User: The target is a bacterial NADAR domain-containing protein, and the binder is an 81-residue minibinder. Here are the starting sequences.
Target: MSPWRDRVTIYFYLPRDEWGFLSNFSPHGVALDGTYWPTVEHFFQAAKFTETDPAHAVRIQRAHKPKDAARLGRDRGHPLRCDWEEVKDDVMRRGVRCKFETHDELRRALLDTGDAELVEASPTDFYWGCGNDGSGLNRLGLILMEVRAALRATPAVESPVDPSDGRLTPKGRRH
Starting binder: MPRREPSVELEWDEDHDVLAVYIRDRYGRRYTLYVFRNGALILASGRRFTIEGNRVTLREGDVETIDVDPRRRRVRVRFRR

Here is the predicted structure of the unmutated complex.
Amino acid sequence: MSPWRDRVTIYFYLPRDEWGFLSNFSPHGVALDGTYWPTVEHFFQAAKFTETDPAHAVRIQRAHKPKDAARLGRDRGHPLRCDWEEVKDDVMRRGVRCKFETHDELRRALLDTGDAELVEASPTDFYWGCGNDGSGLNRLGLILMEVRAALRATPAVESPVDPSDGRLTPKGRRH
Amino acid sequence: MPRREPSVELEWDEDHDVLAVYIRDRYGRRYTLYVFRNGALILASGRRFTIEGNRVTLREGDVETIDVDPRRRRVRVRFRR
Repeated sequence: MSPWRDRVTIYFYLPRDEWGFLSNFSPHGVALDGTYWPTVEHFFQAAKFTETDPAHAVRIQRAHKPKDAARLGRDRGHPLRCDWEEVKDDVMRRGVRCKFETHDELRRALLDTGDAELVEASPTDFYWGCGNDGSGLNRLGLILMEVRAALRATPAVESPVDPSDGRLTPKGRRH
Repeated sequence: MPRREPSVELEWDEDHDVLAVYIRDRYGRRYTLYVFRNGALILASGRRFTIEGNRVTLREGDVETIDVDPRRRRVRVRFRR
């Protein structure tokens, strides 16, 4: 299929909105590197410091809201790992993949986006999102589409019958 | 038949510092517009649009324009004939 044919674009931002399950702020925890992280955002921000400032990584892990984890992760008073710019996409990919492999309802919701382009509607983030003029690199959206393709190619392992948990079904949840 | 009561609902999200504008047109289709404090507008509904100042113009569908007054948190939606 040519990627330049007619294609729907899904913009996502607020975790509580229809497509908010795509946000790193969504309240879907991941277990990575022997530790539990309340959101992908907690994992991503803490990964900057796990070797260089472990106490700060723990502060990030324990942040109440993902916005607090993000704020702590941007605190220039703490030393980042020296290779952060080289590894940050791989760190994000690990977190995002874990989230959609861990939560079966999210795996299904991601696959249900079909071939739609996924774009983070962040006006200030020109690397991970679209930026305020749409010129951003949208690296998070690209990673989400990459994970979607990988999950489609790797069928899910048989799971037990789901005992209804409405809180984990993002479709129909608006806030 | 698709005659529905259109609606506009505004909700401030404190954690993301964004005004979310939820629009339902006369056919029940949903539109989400994010209005950011720095003046940026992003239509999160997968539709083709243009933005000029505080006006979003859609190229197709029931909604023609969305005019935003971010200071007063007011929105005016105009529907296509």
How does the starting design sit?

Advisor: Every structure and outcome discussed here is computed, not measured. In the model, the binder's strands and loops lie against the target's Y11-to-D17 stretch and its 121–134 loops. Binder E11 and D13 form salt bridges with the target's R16, and D15 does so with K65 and K67. H16, V18 and Y34 cover Y13 and L14, Y22 hydrogen-bonds to D17, and A40, I42 and A44 add small contacts further along.

User: Take H16L, in the loop after the first strand. Is it harmful or helpful?

Advisor: H16 rests against the target's Y13, L14, P15 and F25. Helpful, apparently: the mutant is predicted to bind better and becomes the parent. L16 keeps Y13, L14 and F25 but gives up P15. A plausible reason is that a greasy side chain suits this largely nonpolar patch better than a polar one.

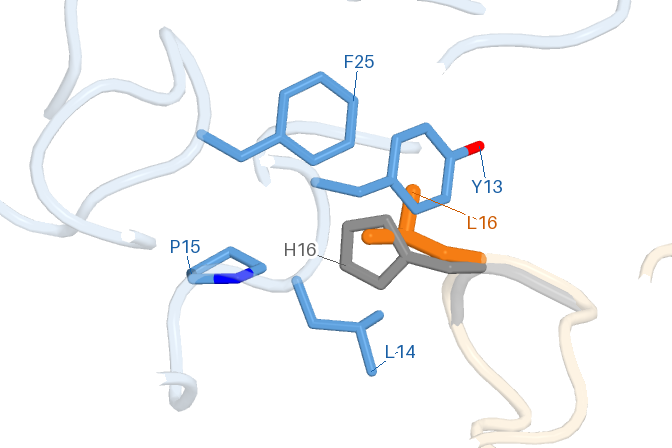
Close-up of H16L, with the old side chain in gray, the new one in orange and the target's Y13, L14, P15 and F25 in blue. These views use one predicted model apiece and draw its polar contacts as dashes; the text follows the consensus of the predictions, so the two can differ.

User: I'm planning to introduce R30K/N38Q/L43A/F49N. What happens to binding?

Advisor: In the parent, R30 on strand 3 has no steady contact, loop residue N38 grazes the target's P123 and T124, L43 on strand 4 grazes Y11, and loop residue F49 lies against Y11. Predicted binding decreases, so the parent stays. N49 loses Y11, and contacts from R48 and R59 to the target's R5 and W4 go too. Losing an aromatic side chain beside a tyrosine may contribute, but four mutations came together and none can be singled out.

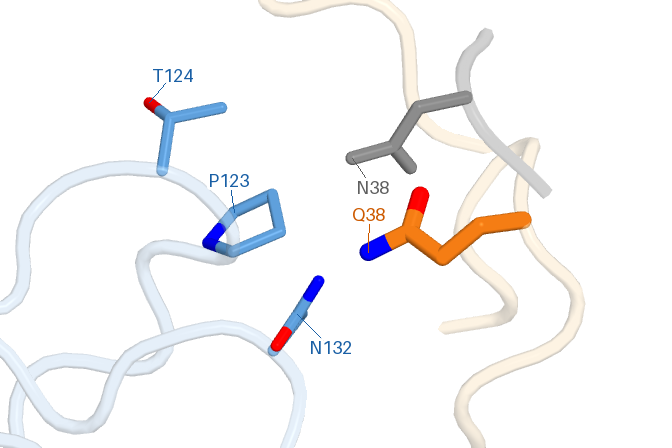
Close-up of N38Q, one of the four mutations, near the target's P123, T124 and N132.

User: Describe how the L41V mutant binds compared with the parent.

Advisor: L41 is on strand 4 and has no steady contact with the target. The mutant is predicted to bind more weakly than the parent, which is kept. V41 has no steady contact either, so the interface doesn't explain the drop.

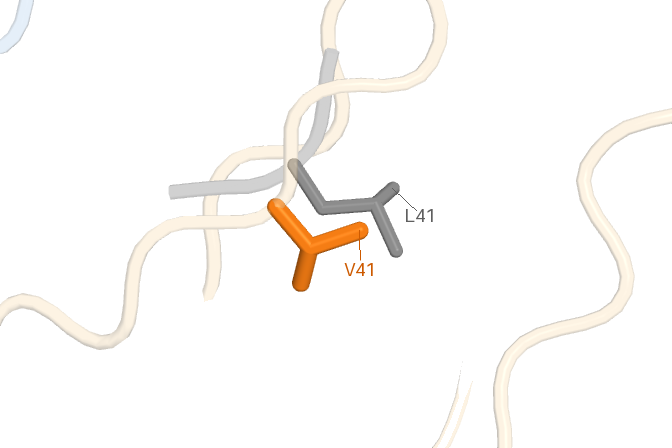
Close-up of L41V, with no target residue near enough to be drawn.

User: After F36K/L41V/L43V/E60K, how well does this binder bind?

Advisor: F36, on strand 3, lies against the target's Y13 and P123. L43 grazes Y11, while L41 and loop residue E60 have no steady contact. The prediction is better binding than before, and this mutant is the new parent. The whole pose shifts: K36 hydrogen-bonds to Y13 and reaches P123 and T124, and Y34 gains A121 and P123. Lysine's length and polarity may suit this edge, but the gain belongs to the set. L41V, predicted harmful alone, is evidently tolerated in this company.

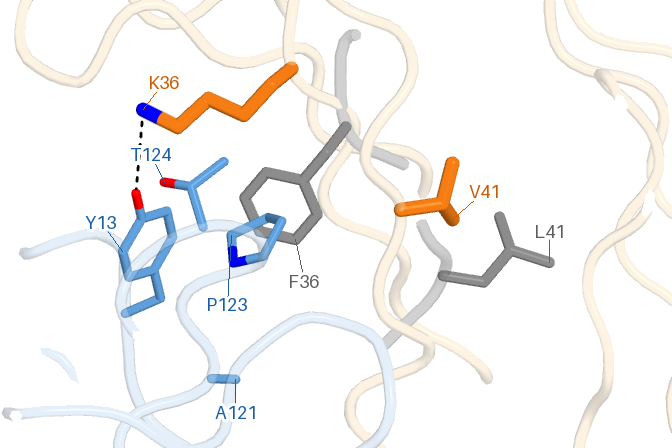
Close-up of F36K and L41V beside the target's Y13, A121, P123 and T124.

User: We are deciding which designs to keep. Should the E14Y mutant bind worse than the parent?

Advisor: E14 sits in the loop after strand 1 and only grazes the target's K67. Yes, much worse, according to the prediction, so the parent stands. The model doesn't settle on a trustworthy pose for this mutant, so there are no new contacts to interpret. Swapping a negative charge for a ring near a lysine could cost something, but that is a guess.

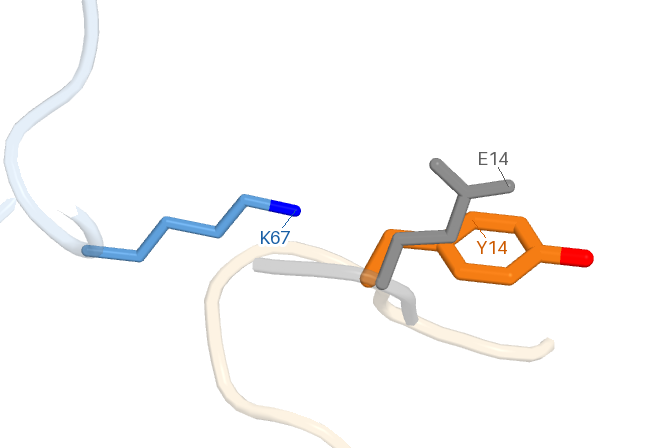
Close-up of E14Y laid onto the earlier design's pose, near the target's K67.

User: Is Y22R/N38E harmful or helpful?

Advisor: Y22, on strand 2, hydrogen-bonds to the target's D17 and lies against it; N38 grazes T124. Helpful, apparently: binding is predicted to improve, and the pair goes into the parent. R22 now forms a salt bridge with D17, E38 settles against T124, and V41 and V43 gain contacts with A121, P123 and Y11. Opposite charges at D17 are a likely help, though the two mutations' shares can't be separated here.

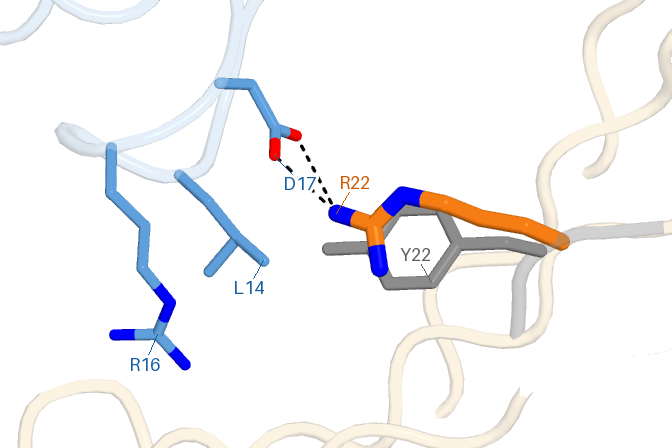
Close-up of Y22R beside the target's L14, R16 and D17.

User: I'm planning to introduce E14Y into this new parent. What happens to binding?

Advisor: E14 still only grazes K67. This time predicted binding increases, and Y14 is carried forward. Y14 also just grazes K67, so the contacts don't account for the gain. What differs from the earlier attempt is the background, which now has R22 and E38.

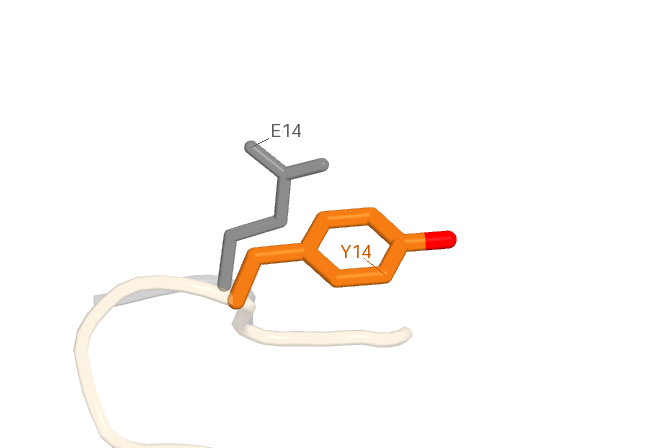
Close-up of E14Y in the newer parent, with no target residue near enough to be drawn.

User: Describe how the R47V mutant binds compared with the parent.

Advisor: R47, in the loop after strand 4, grazes the target's Y11. The mutant is predicted to bind far more weakly, and the parent is kept. V47 has no steady contact, E38 lets go of T124, and V41 loses A121 and P123. Valine is shorter and uncharged, which may unsettle this edge, but so slight a contact hardly explains so large a drop.

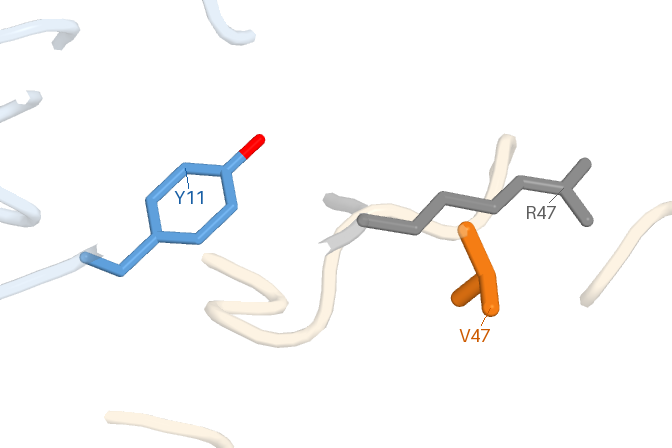
Close-up of R47V near the target's Y11.

User: After Y34L/R48K, how well does this binder bind?

Advisor: Y34, on strand 3, touches the target's Y13, L14, A121 and P123 and hydrogen-bonds to D17. Loop residue R48 lies on Y11 and G134, and its side chain hydrogen-bonds to the backbone of D133. The prediction is much weaker binding than before, so the parent stays. L34 keeps Y13, L14 and A121, but it cannot hydrogen-bond to D17, and K48 makes no steady contact. Both losses fit the result; their shares are unknown.

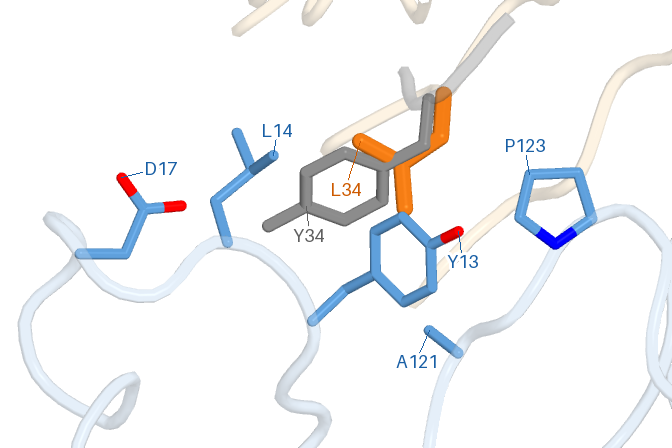
Close-up of Y34L beside the target's Y13, L14, D17, A121 and P123.

User: Should the L10R mutant bind worse than the parent?

Advisor: L10 is on strand 1, without steady target contact. No, about the same, by the prediction, and the parent is unchanged. R10 touches nothing steadily either, which fits a neutral result.

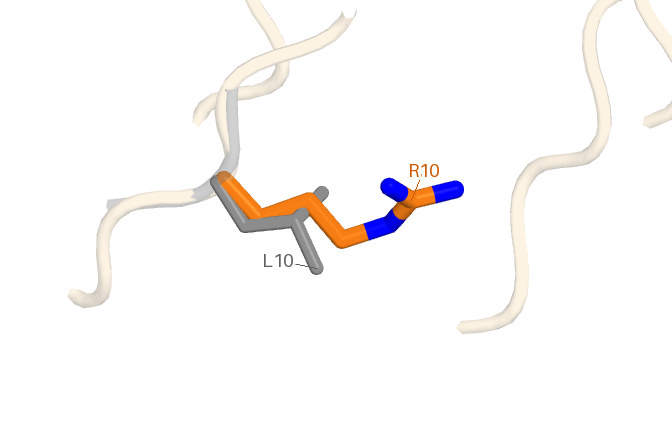
Close-up of L10R, with no target residue near enough to be drawn.

User: Is L16M harmful or helpful?

Advisor: In this parent, L16 lies against the target's F25. Neither, apparently: predicted binding is about level, and L16 stays. M16 touches Y13, L14, P15 and F25, yet the extra contacts bring no predicted gain. Both side chains are nonpolar, which may be what matters here.

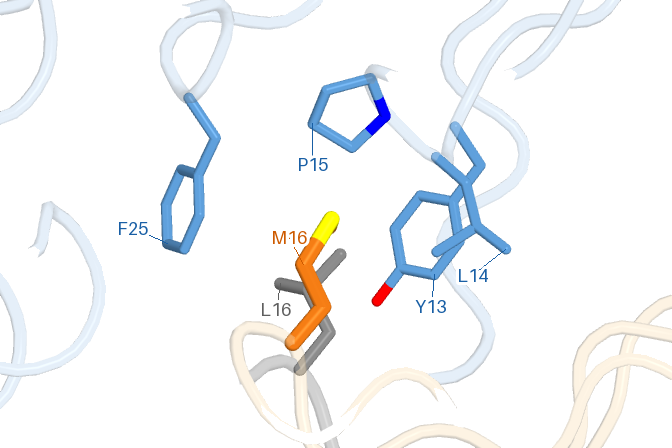
Close-up of L16M beside the target's Y13, L14, P15 and F25.

User: I'm planning to introduce V56I. What happens to binding?

Advisor: V56, on strand 5, has no steady target contact. Predicted binding decreases sharply, and the parent remains. I56 has no steady contact either, so the interface offers no explanation.

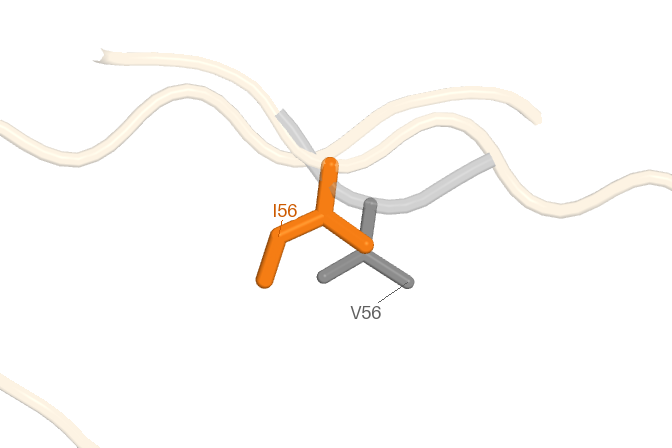
Close-up of V56I, with no target residue near enough to be drawn.

User: Describe how the V43L mutant binds compared with the parent.

Advisor: V43, on strand 4, lies against the target's Y11. The mutant is predicted to bind far more weakly, so V43 is kept. L43 loses Y11, E38 loses T124, and V41 loses A121 and P123, while A40 and I42 pick up P123 and A121. The larger side chain may fit poorly here.

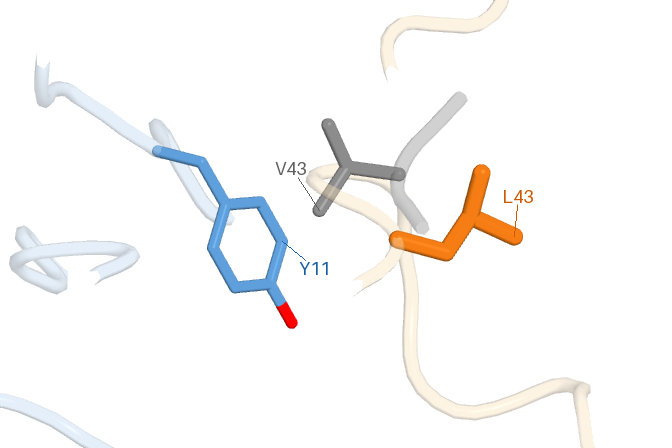
Close-up of V43L near the target's Y11.

User: After E38N, how well does this binder bind?

Advisor: E38, in the loop after strand 3, touches the target's T124, and its backbone hydrogen-bonds to N132. The prediction is much weaker binding than before, and E38 stays. N38 holds neither contact, and V41 and V43 lose theirs. Asparagine is shorter, so it may not reach as far.

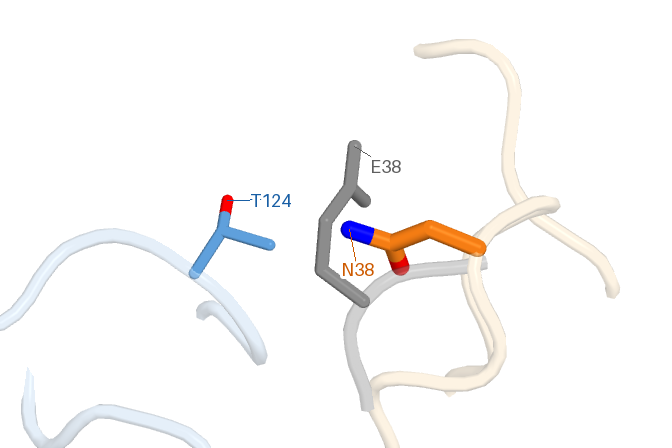
Close-up of E38N near the target's T124.

User: Should the L10R/F49L mutant bind worse than the parent?

Advisor: Neither L10 nor loop residue F49 has steady target contact in this parent. No, it is predicted to bind better, and it replaces the parent. R10 and L49 make no steady contact themselves, though V41 gains C130. L10R alone looked neutral, so F49L or the pairing probably matters, but the contacts don't show how.

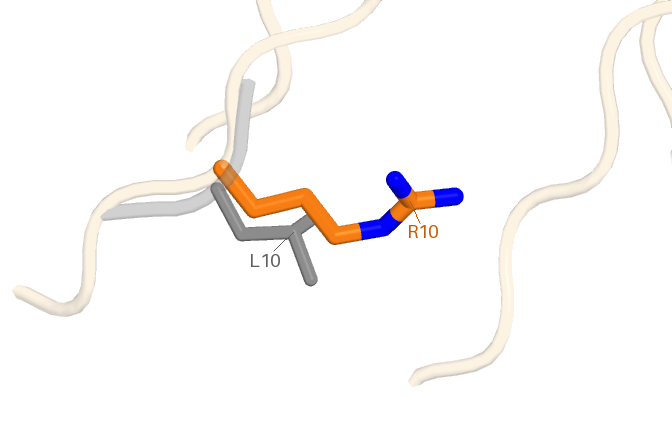
Close-up of L10R, with no target residue near enough to be drawn.

User: Which design is best overall, and what does this target want from a binder?

Advisor: That L10R/F49L mutant is the best overall, predicted to bind far better than the starting design.
Final binder: MPRREPSVEREWDYDLDVLAVRIRDRYGRRYTLYVKREGAVIVASGRRLTIEGNRVTLRKGDVETIDVDPRRRRVRVRFRR

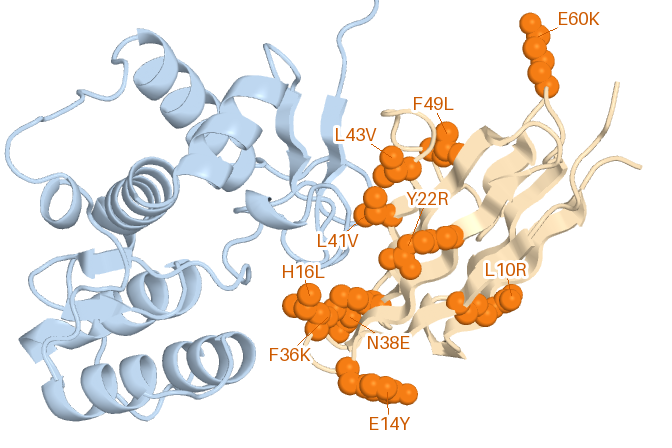
The whole final complex, with the target in pale blue, the binder in pale orange and the side chains that differ from the start as orange spheres.

Advisor: The predictions favor charge matched to charge: acids at E11, D13 and D15 facing the target's R16, K65 and K67, though these were never varied, and R22 facing D17, though it arrived with N38E. Position 16 favors a nonpolar side chain, leucine or methionine, near F25. Y34 and R48 appear worth keeping for D17 and D133, though they were changed only together. Along the 121–134 loops, E38 has the clearest support, while K36 came in a helpful set. V43 suits Y11 better than leucine does.

What to avoid is replacing R47 with valine, or enlarging V56, even though neither makes a steady contact. Background matters too: L41V and E14Y each looked harmful in one parent and acceptable or helpful in another, so a mutation is worth judging again once its surroundings change.